Interviewer: What is the target, and where does the binder sit?

Designer: It is uL6, a protein of the bacterial large ribosomal subunit. A 65-residue minibinder lies against a site of helices and neighboring loops. Every structure and outcome here comes from computation, not measurement.

Interviewer: The target sequence is: MSRLGKLPIKIPAGVTVEIKDSLVTVKGPKGELKLSVRPEIAVQVEGDEAKVSIAIETKQSSAFWGMTRSLVANMVEGVTDGFNKNLELIGVGYRVKQEAPDTISLTLGFSHPVKIKAPEGIKFEVGENQTLTVKGIDKDLVGLTAAKIRKLRKPEPYKGKGIRYTGEKVRRKAGKAAKSAK

The starting binder is: DEATERRERLYRRIRELSARADAADAAGDEEEDERALLEDSETFGQLSKEEMYRYAREHLGVDLQ

The two are predicted to dock like this:
Amino acid sequence: MSRLGKLPIKIPAGVTVEIKDSLVTVKGPKGELKLSVRPEIAVQVEGDEAKVSIAIETKQSSAFWGMTRSLVANMVEGVTDGFNKNLELIGVGYRVKQEAPDTISLTLGFSHPVKIKAPEGIKFEVGENQTLTVKGIDKDLVGLTAAKIRKLRKPEPYKGKGIRYTGEKVRRKAGKAAKSAK
Amino acid sequence: DEATERRERLYRRIRELSARADAADAAGDEEEDERALLEDSETFGQLSKEEMYRYAREHLGVDLQ
């Protein structure tokens, strides 16, 4: 049965993918990530490609295949290029200040500043005009960290004041025309 | 909220794609099977790892944490 799929994951130069005892280790220029793979799923390296296949057919194998392939692809991208989430502080008096590579301080109208220390593997970069970039090799940790910061002051529906993702459309209700309360 | 609605929409699509792949496999339709599996993987790629693990718990009965 050809449950191997034809679209392997390309392994760029400088990246290695190793499999030992159902543990996938991806090493690249920016670091190393690991993933435990379900027994239903096999990961193999052939030349400059990683292939994900179904080793044991169950009702759940197609979902585990899709999940595993997606996770491995993200690991390769993460250790090669890294992931970023960009945030903006909108509002008079709202400020973000860099205190260390993994620590920022936010002035958000509370009685005291909010200090955030990034989890391991995450760095902050405070930019111009009260912008903040969350960086790391782990896509999910970058996204989670950015989301937790945004939750400190979600954008207001009418004024747009708060913390938003760069390019986020707050006032238009995202695709509204357009009120697509989606 | 919006994030919850998006997550649930992606979960439904994944269930549909998994079923489509399984039906194609049973019918011996290798091209449709591979197409559905690839689209399934791309749909998973729109989820965070936490959302994927939640899917495993809620829809597959498996705790990956």

How do they meet?

Designer: Binder L37, F44, M52 and L60 cover the target's Q60 to L71 stretch. At one end, binder D22, D25 and D33 form salt bridges with target R3; at the other, binder K49 meets target D140.

Interviewer: Would the first trial, E2->W with F44->M, be a step backward?

Designer: Yes, predicted binding worsens sharply. Binder F44 lies against target A63, G66 and M67, while binder E2 has no lasting contact. The variant has no reliable placement. Losing the ring is the likelier cause, though the substitutions come together.

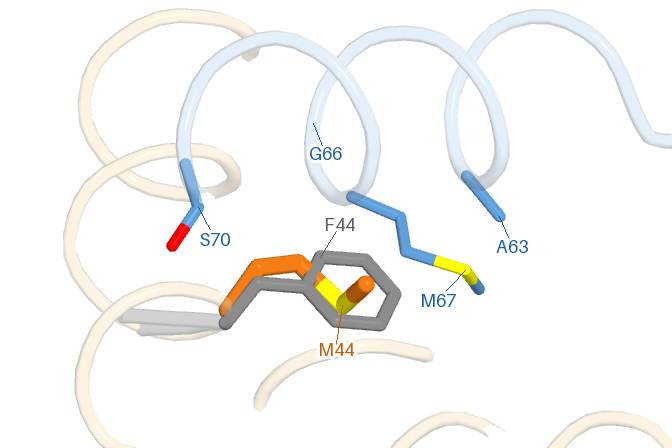
F44->M overlaid on the earlier pose near target A63, G66 and M67, with the old side chain gray, the new orange and target residues blue. In every panel, a dashed line is a polar contact in that particular model; the text follows the consensus of the predictions, so the two can differ.

Interviewer: Claim: L38->A with G45->Y makes a better binder. Agree or disagree?

Designer: Disagree; it is predicted to bind far worse, with no convincing pose. Binder L38 originally touches target L7, and the G45 backbone hydrogen-bonds to target S70 and K139. Such a close approach may leave no room for tyrosine.

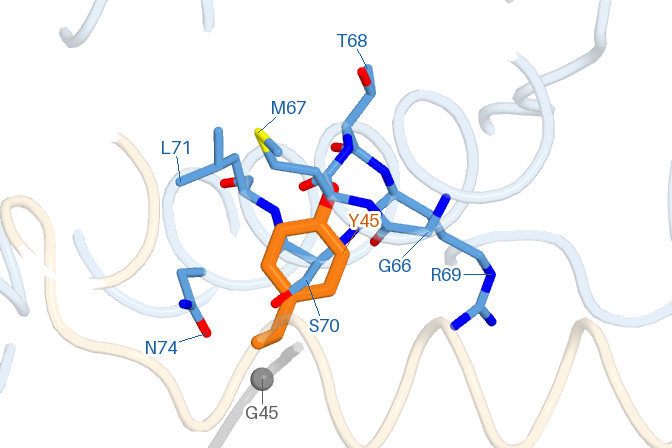
G45->Y overlaid on the earlier pose near target R69, S70 and L71.

Interviewer: Does combining S18->I, D22->N and K49->R gain or lose affinity?

Designer: It gains predicted affinity and becomes the best design so far. Binder I18 rests on target A63, which serine only grazes. N22 trades a salt bridge with target R3 for a hydrogen bond to target S62. R49 keeps the backbone hydrogen bond to target D140 and adds a salt bridge, a natural pairing for arginine. Any of these could contribute.

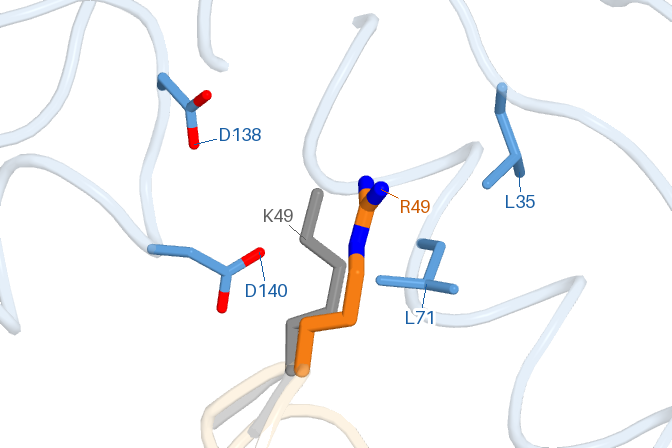
K49->R near target L71 and D140.

Interviewer: How would F44->I, A56->M and L60->A change the interaction?

Designer: They are expected to weaken it greatly, leaving no dependable pose. Binder F44 and L60 together cover target Q60, A63, F64, G66 and M67, while A56 only brushes target M67. Shrinking both large residues probably uncovers this mostly nonpolar patch.

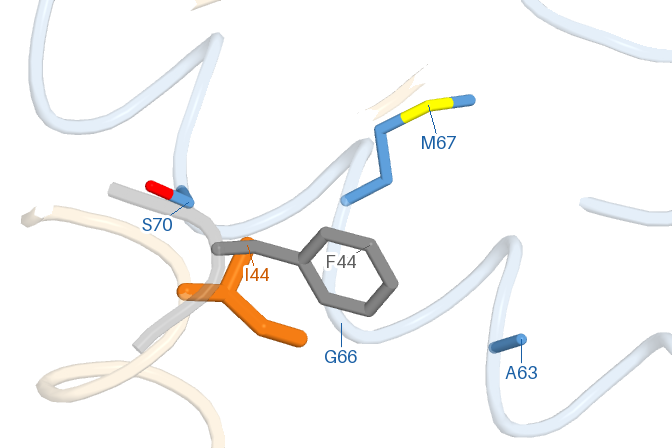
F44->I near target A63, G66 and M67.

Interviewer: Would E30->W, E34->Y and A56->F set the binder back?

Designer: Yes, a long way in predicted binding. Binder E30 and E34 both form salt bridges with target K6, which neutral aromatics cannot preserve. F56 might also crowd target M67, but the variant's placement is too uncertain to tell.

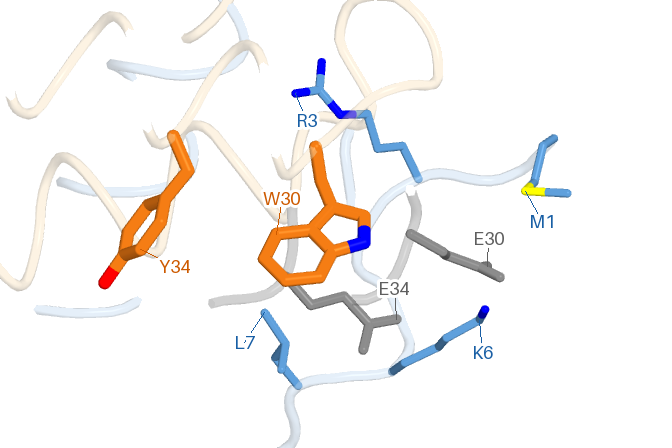
E34->Y and E30->W overlaid on the earlier pose near target R3, K6 and L7.

Interviewer: Suppose I claim that E2->T, L37->D and F44->K improve binding.

Designer: I disagree; computed binding is far worse, with no trustworthy pose. Binder E2 has no regular partner, but L37 meets target L4, S62 and W65, and F44 covers the patch around target G66. Burying charges there would probably be costly, since they must shed water.

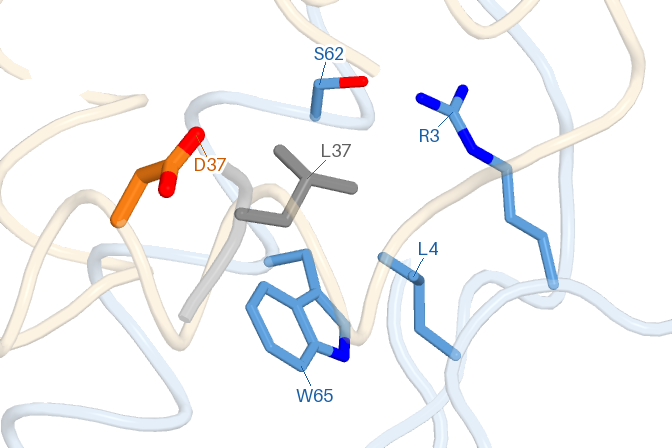
L37->D overlaid on the earlier pose near target L4, S62 and W65.

Interviewer: Explain whether F44->Y, S48->H and L60->Q gain or lose affinity.

Designer: They lose much predicted affinity, and no clear pose emerges. Tyrosine and glutamine bring polar groups where binder F44 and L60 share target A63, possibly without hydrogen-bond partners. Histidine also adds bulk where binder S48 skims target D140, so the cause is unresolved.

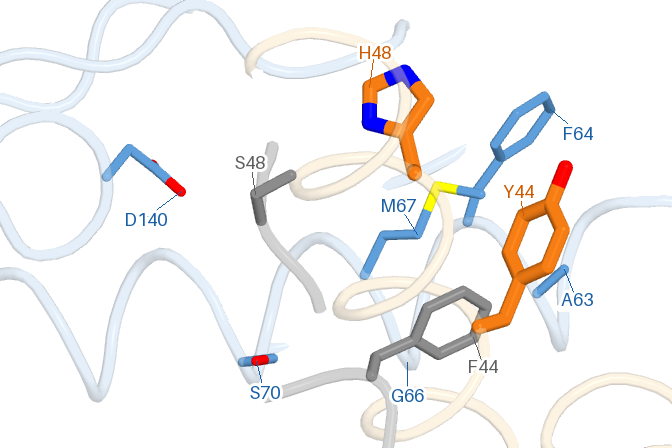
F44->Y and S48->H overlaid on the earlier pose near target A63, M67 and D140.

Interviewer: What would N22->D, D25->M and D33->L do to the interaction?

Designer: They would weaken it, the prediction says. Binder D22 keeps the hydrogen bond to target S62, but M25 and L33 give up salt bridges with target R3 to lean on target E57 and L4, respectively. That packing apparently does not compensate.

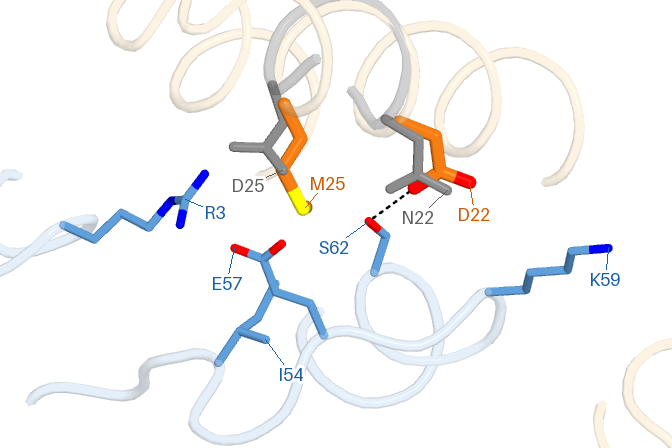
D25->M and N22->D near target R3, E57 and S62, with the old binder overlaid on the new pose.

Interviewer: Would D25->R with L38->A be a step backward?

Designer: No, a predicted step forward, and both carry on. Binder R25 exchanges the salt bridge with target R3 for one with target E57 and hydrogen-bonds to target S62. Those bonds may outweigh the like charge of R3 nearby. Binder A38 settles against target L7, which leucine now only grazes, while binder S41 loses hydrogen bonds to the target backbone.

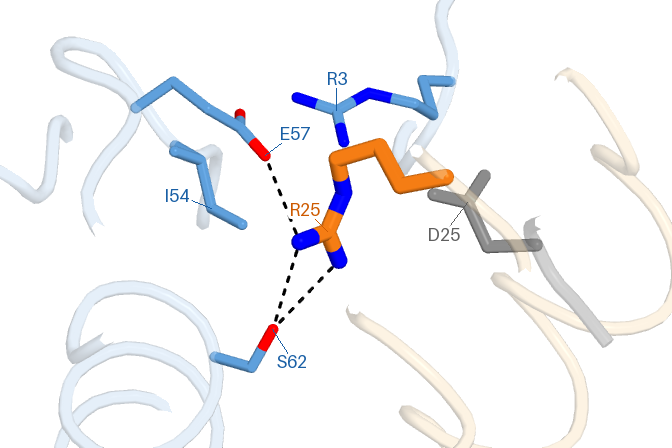
D25->R near target R3, E57 and S62.

Interviewer: Claim: A21->Y, E34->K and M52->W beat the best design so far. Agree?

Designer: No, modelled binding is far worse. Binder Y21 makes fuller contact with target S62, and W52 keeps target M67 and L71 while adding G66 and a hydrogen bond to S70. But binder K34 loses the salt bridge with target K6. Charge reversal or added bulk may be responsible; new contacts alone guarantee nothing.

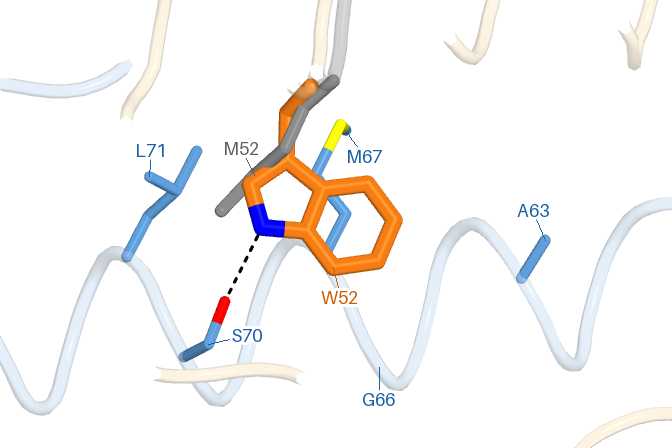
M52->W near target M67, S70 and L71.

Interviewer: Is affinity gained or lost with A19->R, A38->L and D40->L?

Designer: Gained, by prediction, making this the best design so far. Binder L40 sits against target S62, where aspartate hardly makes contact. L38 still touches target L7, and R19 has no steady partner. Replacing a charge beside the nonpolar patch plausibly helps, though that substitution is not isolated.

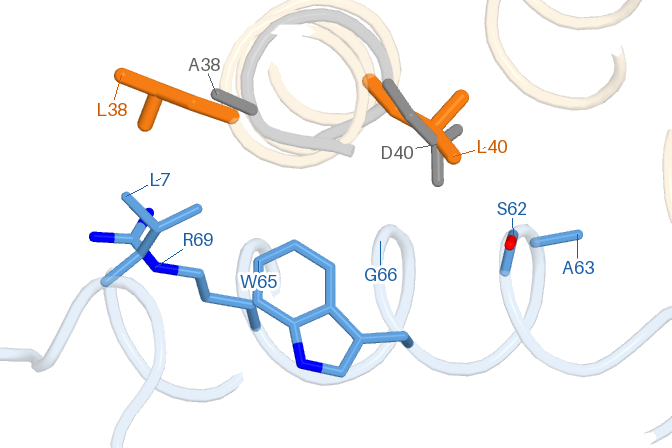
D40->L and A38->L near target L7, S62 and W65.

Interviewer: How would L37->M, R49->Y and V62->Y affect the interaction?

Designer: They likely wouldn't change its predicted strength, and they are not kept. Binder M37 adds target L4, and Y62 reaches beyond target F64 to R38 and Q60. Binder Y49 loses the salt bridge with target D140 but gains packing and a hydrogen bond to target N74. Gains and losses may cancel.

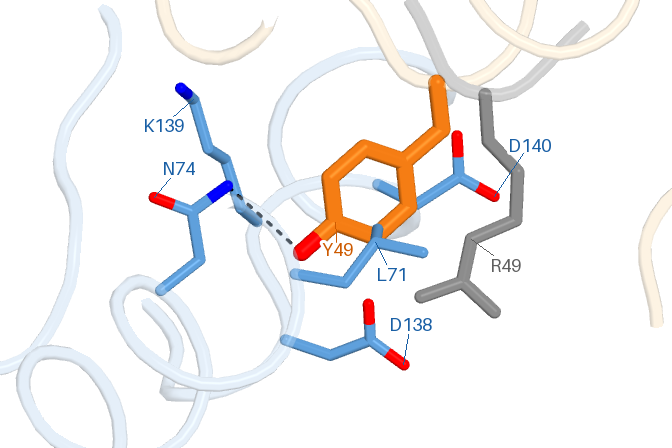
R49->Y near target L71, N74 and D140.

Interviewer: Would G45->L with Y55->M be a setback?

Designer: Yes, a large one for predicted binding. Binder L45 touches target S70 but loses glycine's backbone hydrogen bonds to target S70 and K139. M55 loses a faint contact with target M67, and binder L60 leaves target A63 and F64. As with tyrosine, a side chain at 45 may hold the proteins apart.

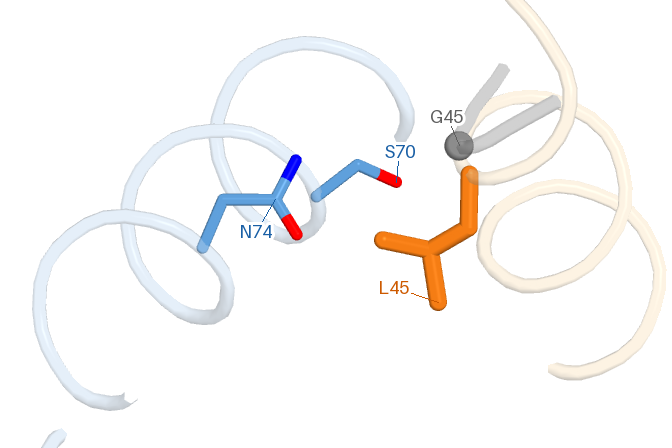
G45->L near target S70 and N74.

Interviewer: Claim: D33->L, E34->L and L38->A give a better binder. Agree or disagree?

Designer: Disagree; predicted binding is about equal, so none is adopted. Binder position 33 has no stable contact either way, while 34 and 38 still touch target K6 and L7. This edge seems to tolerate some nonpolar replacements.

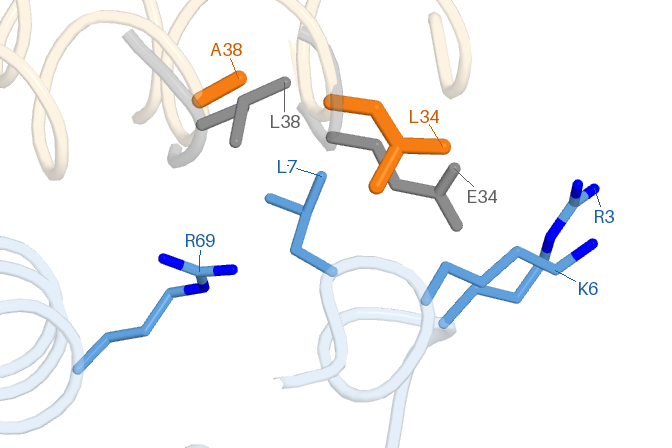
E34->L and L38->A near target K6 and L7.

Interviewer: Do L37->G, L38->W and F44->H gain or lose affinity?

Designer: They lose a great deal of computed affinity, with no credible pose. Glycine removes the binder side chain lying on target S62 and W65, tryptophan adds bulk beside target L7, and histidine puts a more polar ring by target M67. Each could hurt.

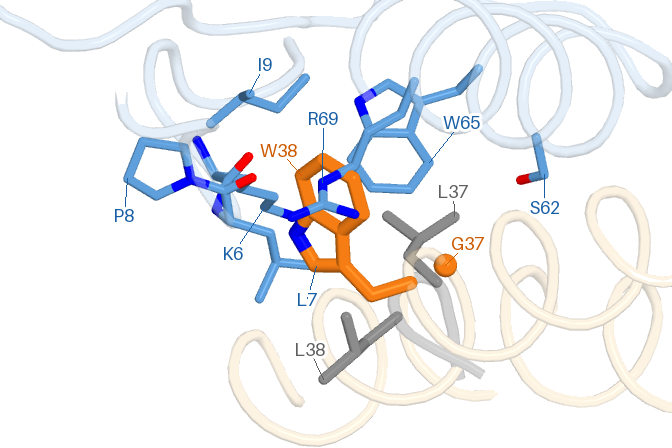
L38->W and L37->G overlaid on the earlier pose near target L7, S62 and W65.

Interviewer: How would the reversions I18->S, N22->D and R25->D change the interaction?

Designer: They are predicted to weaken it. Binder D22 and D25 return to target R3, abandoning bonds to target S62 and E57, and S18 leaves target A63 for the backbone of target M1. The pose shifts, and binder L37 loses target S62 and W65. The replaced trio may help position the binder.

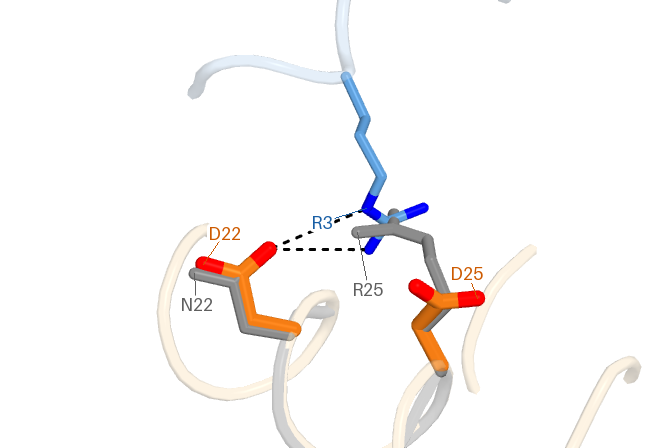
R25->D and N22->D near target R3, with the old binder overlaid on the new pose.

Interviewer: Would E34->Y with S48->H be a step backward?

Designer: Yes, expected binding drops steeply, and no pose is reliable. Binder E34 touches target K6, while S48 scarcely reaches target D140. These modest contacts don't explain so large a loss, though both substitutions appear in earlier trials that fare badly.

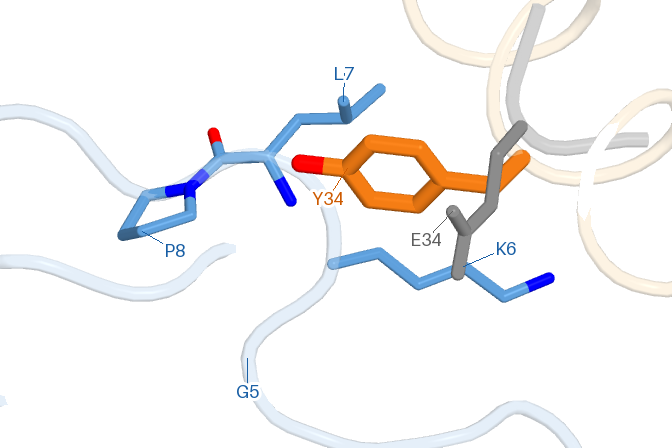
E34->Y overlaid on the earlier pose near target K6 and L7.

Interviewer: Claim: N22->D, R25->H and L60->G improve on the best design so far. Agree?

Designer: No, predicted binding is far worse. Binder D22 and H25 turn from target S62 and E57 to R3. Binder G60 keeps the backbone hydrogen bond to target Q60 but loses leucine's packing against target Q60, A63 and F64. Both regions may share the cost.

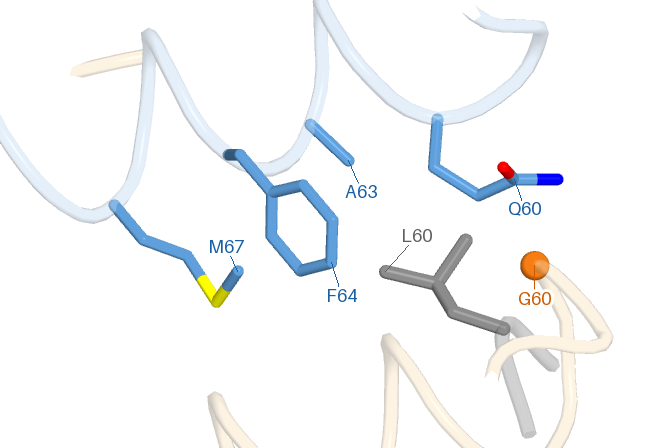
L60->G near target Q60, A63 and F64.

Interviewer: Which design is best overall?

Designer: The one from trial 11, predicted to bind far better than the start. It carries S18->I, A19->R, D22->N, D25->R, D40->L and K49->R.

Its sequence is: DEATERRERLYRRIRELIRRANAARAAGDEEEDERALLELSETFGQLSREEMYRYAREHLGVDLQ

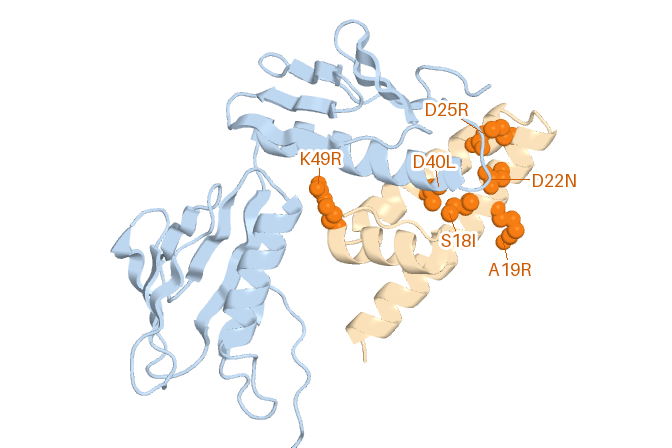
The whole final complex, with the target pale blue, the binder pale orange and side chains that differ from the start as orange spheres.

Interviewer: What does this target want from a binder?

Designer: The predictions favor a nonpolar center, with binder F44 over target A63, G66 and M67, leucines at 37, 40 and 60, and I18 and M52 alongside. Glycine at binder 45 appears to let the backbone reach target S70 and K139. Around that center they favor matched polar partners: binder N22 with target S62, binder R25 with target E57 and S62, and binder R49 with target D140.

Because substitutions come in groups, individual preferences remain inferences. Still, the predictions argue against replacing binder F44, enlarging G45, making L37 or L60 small or polar, or placing tyrosine or lysine at 34.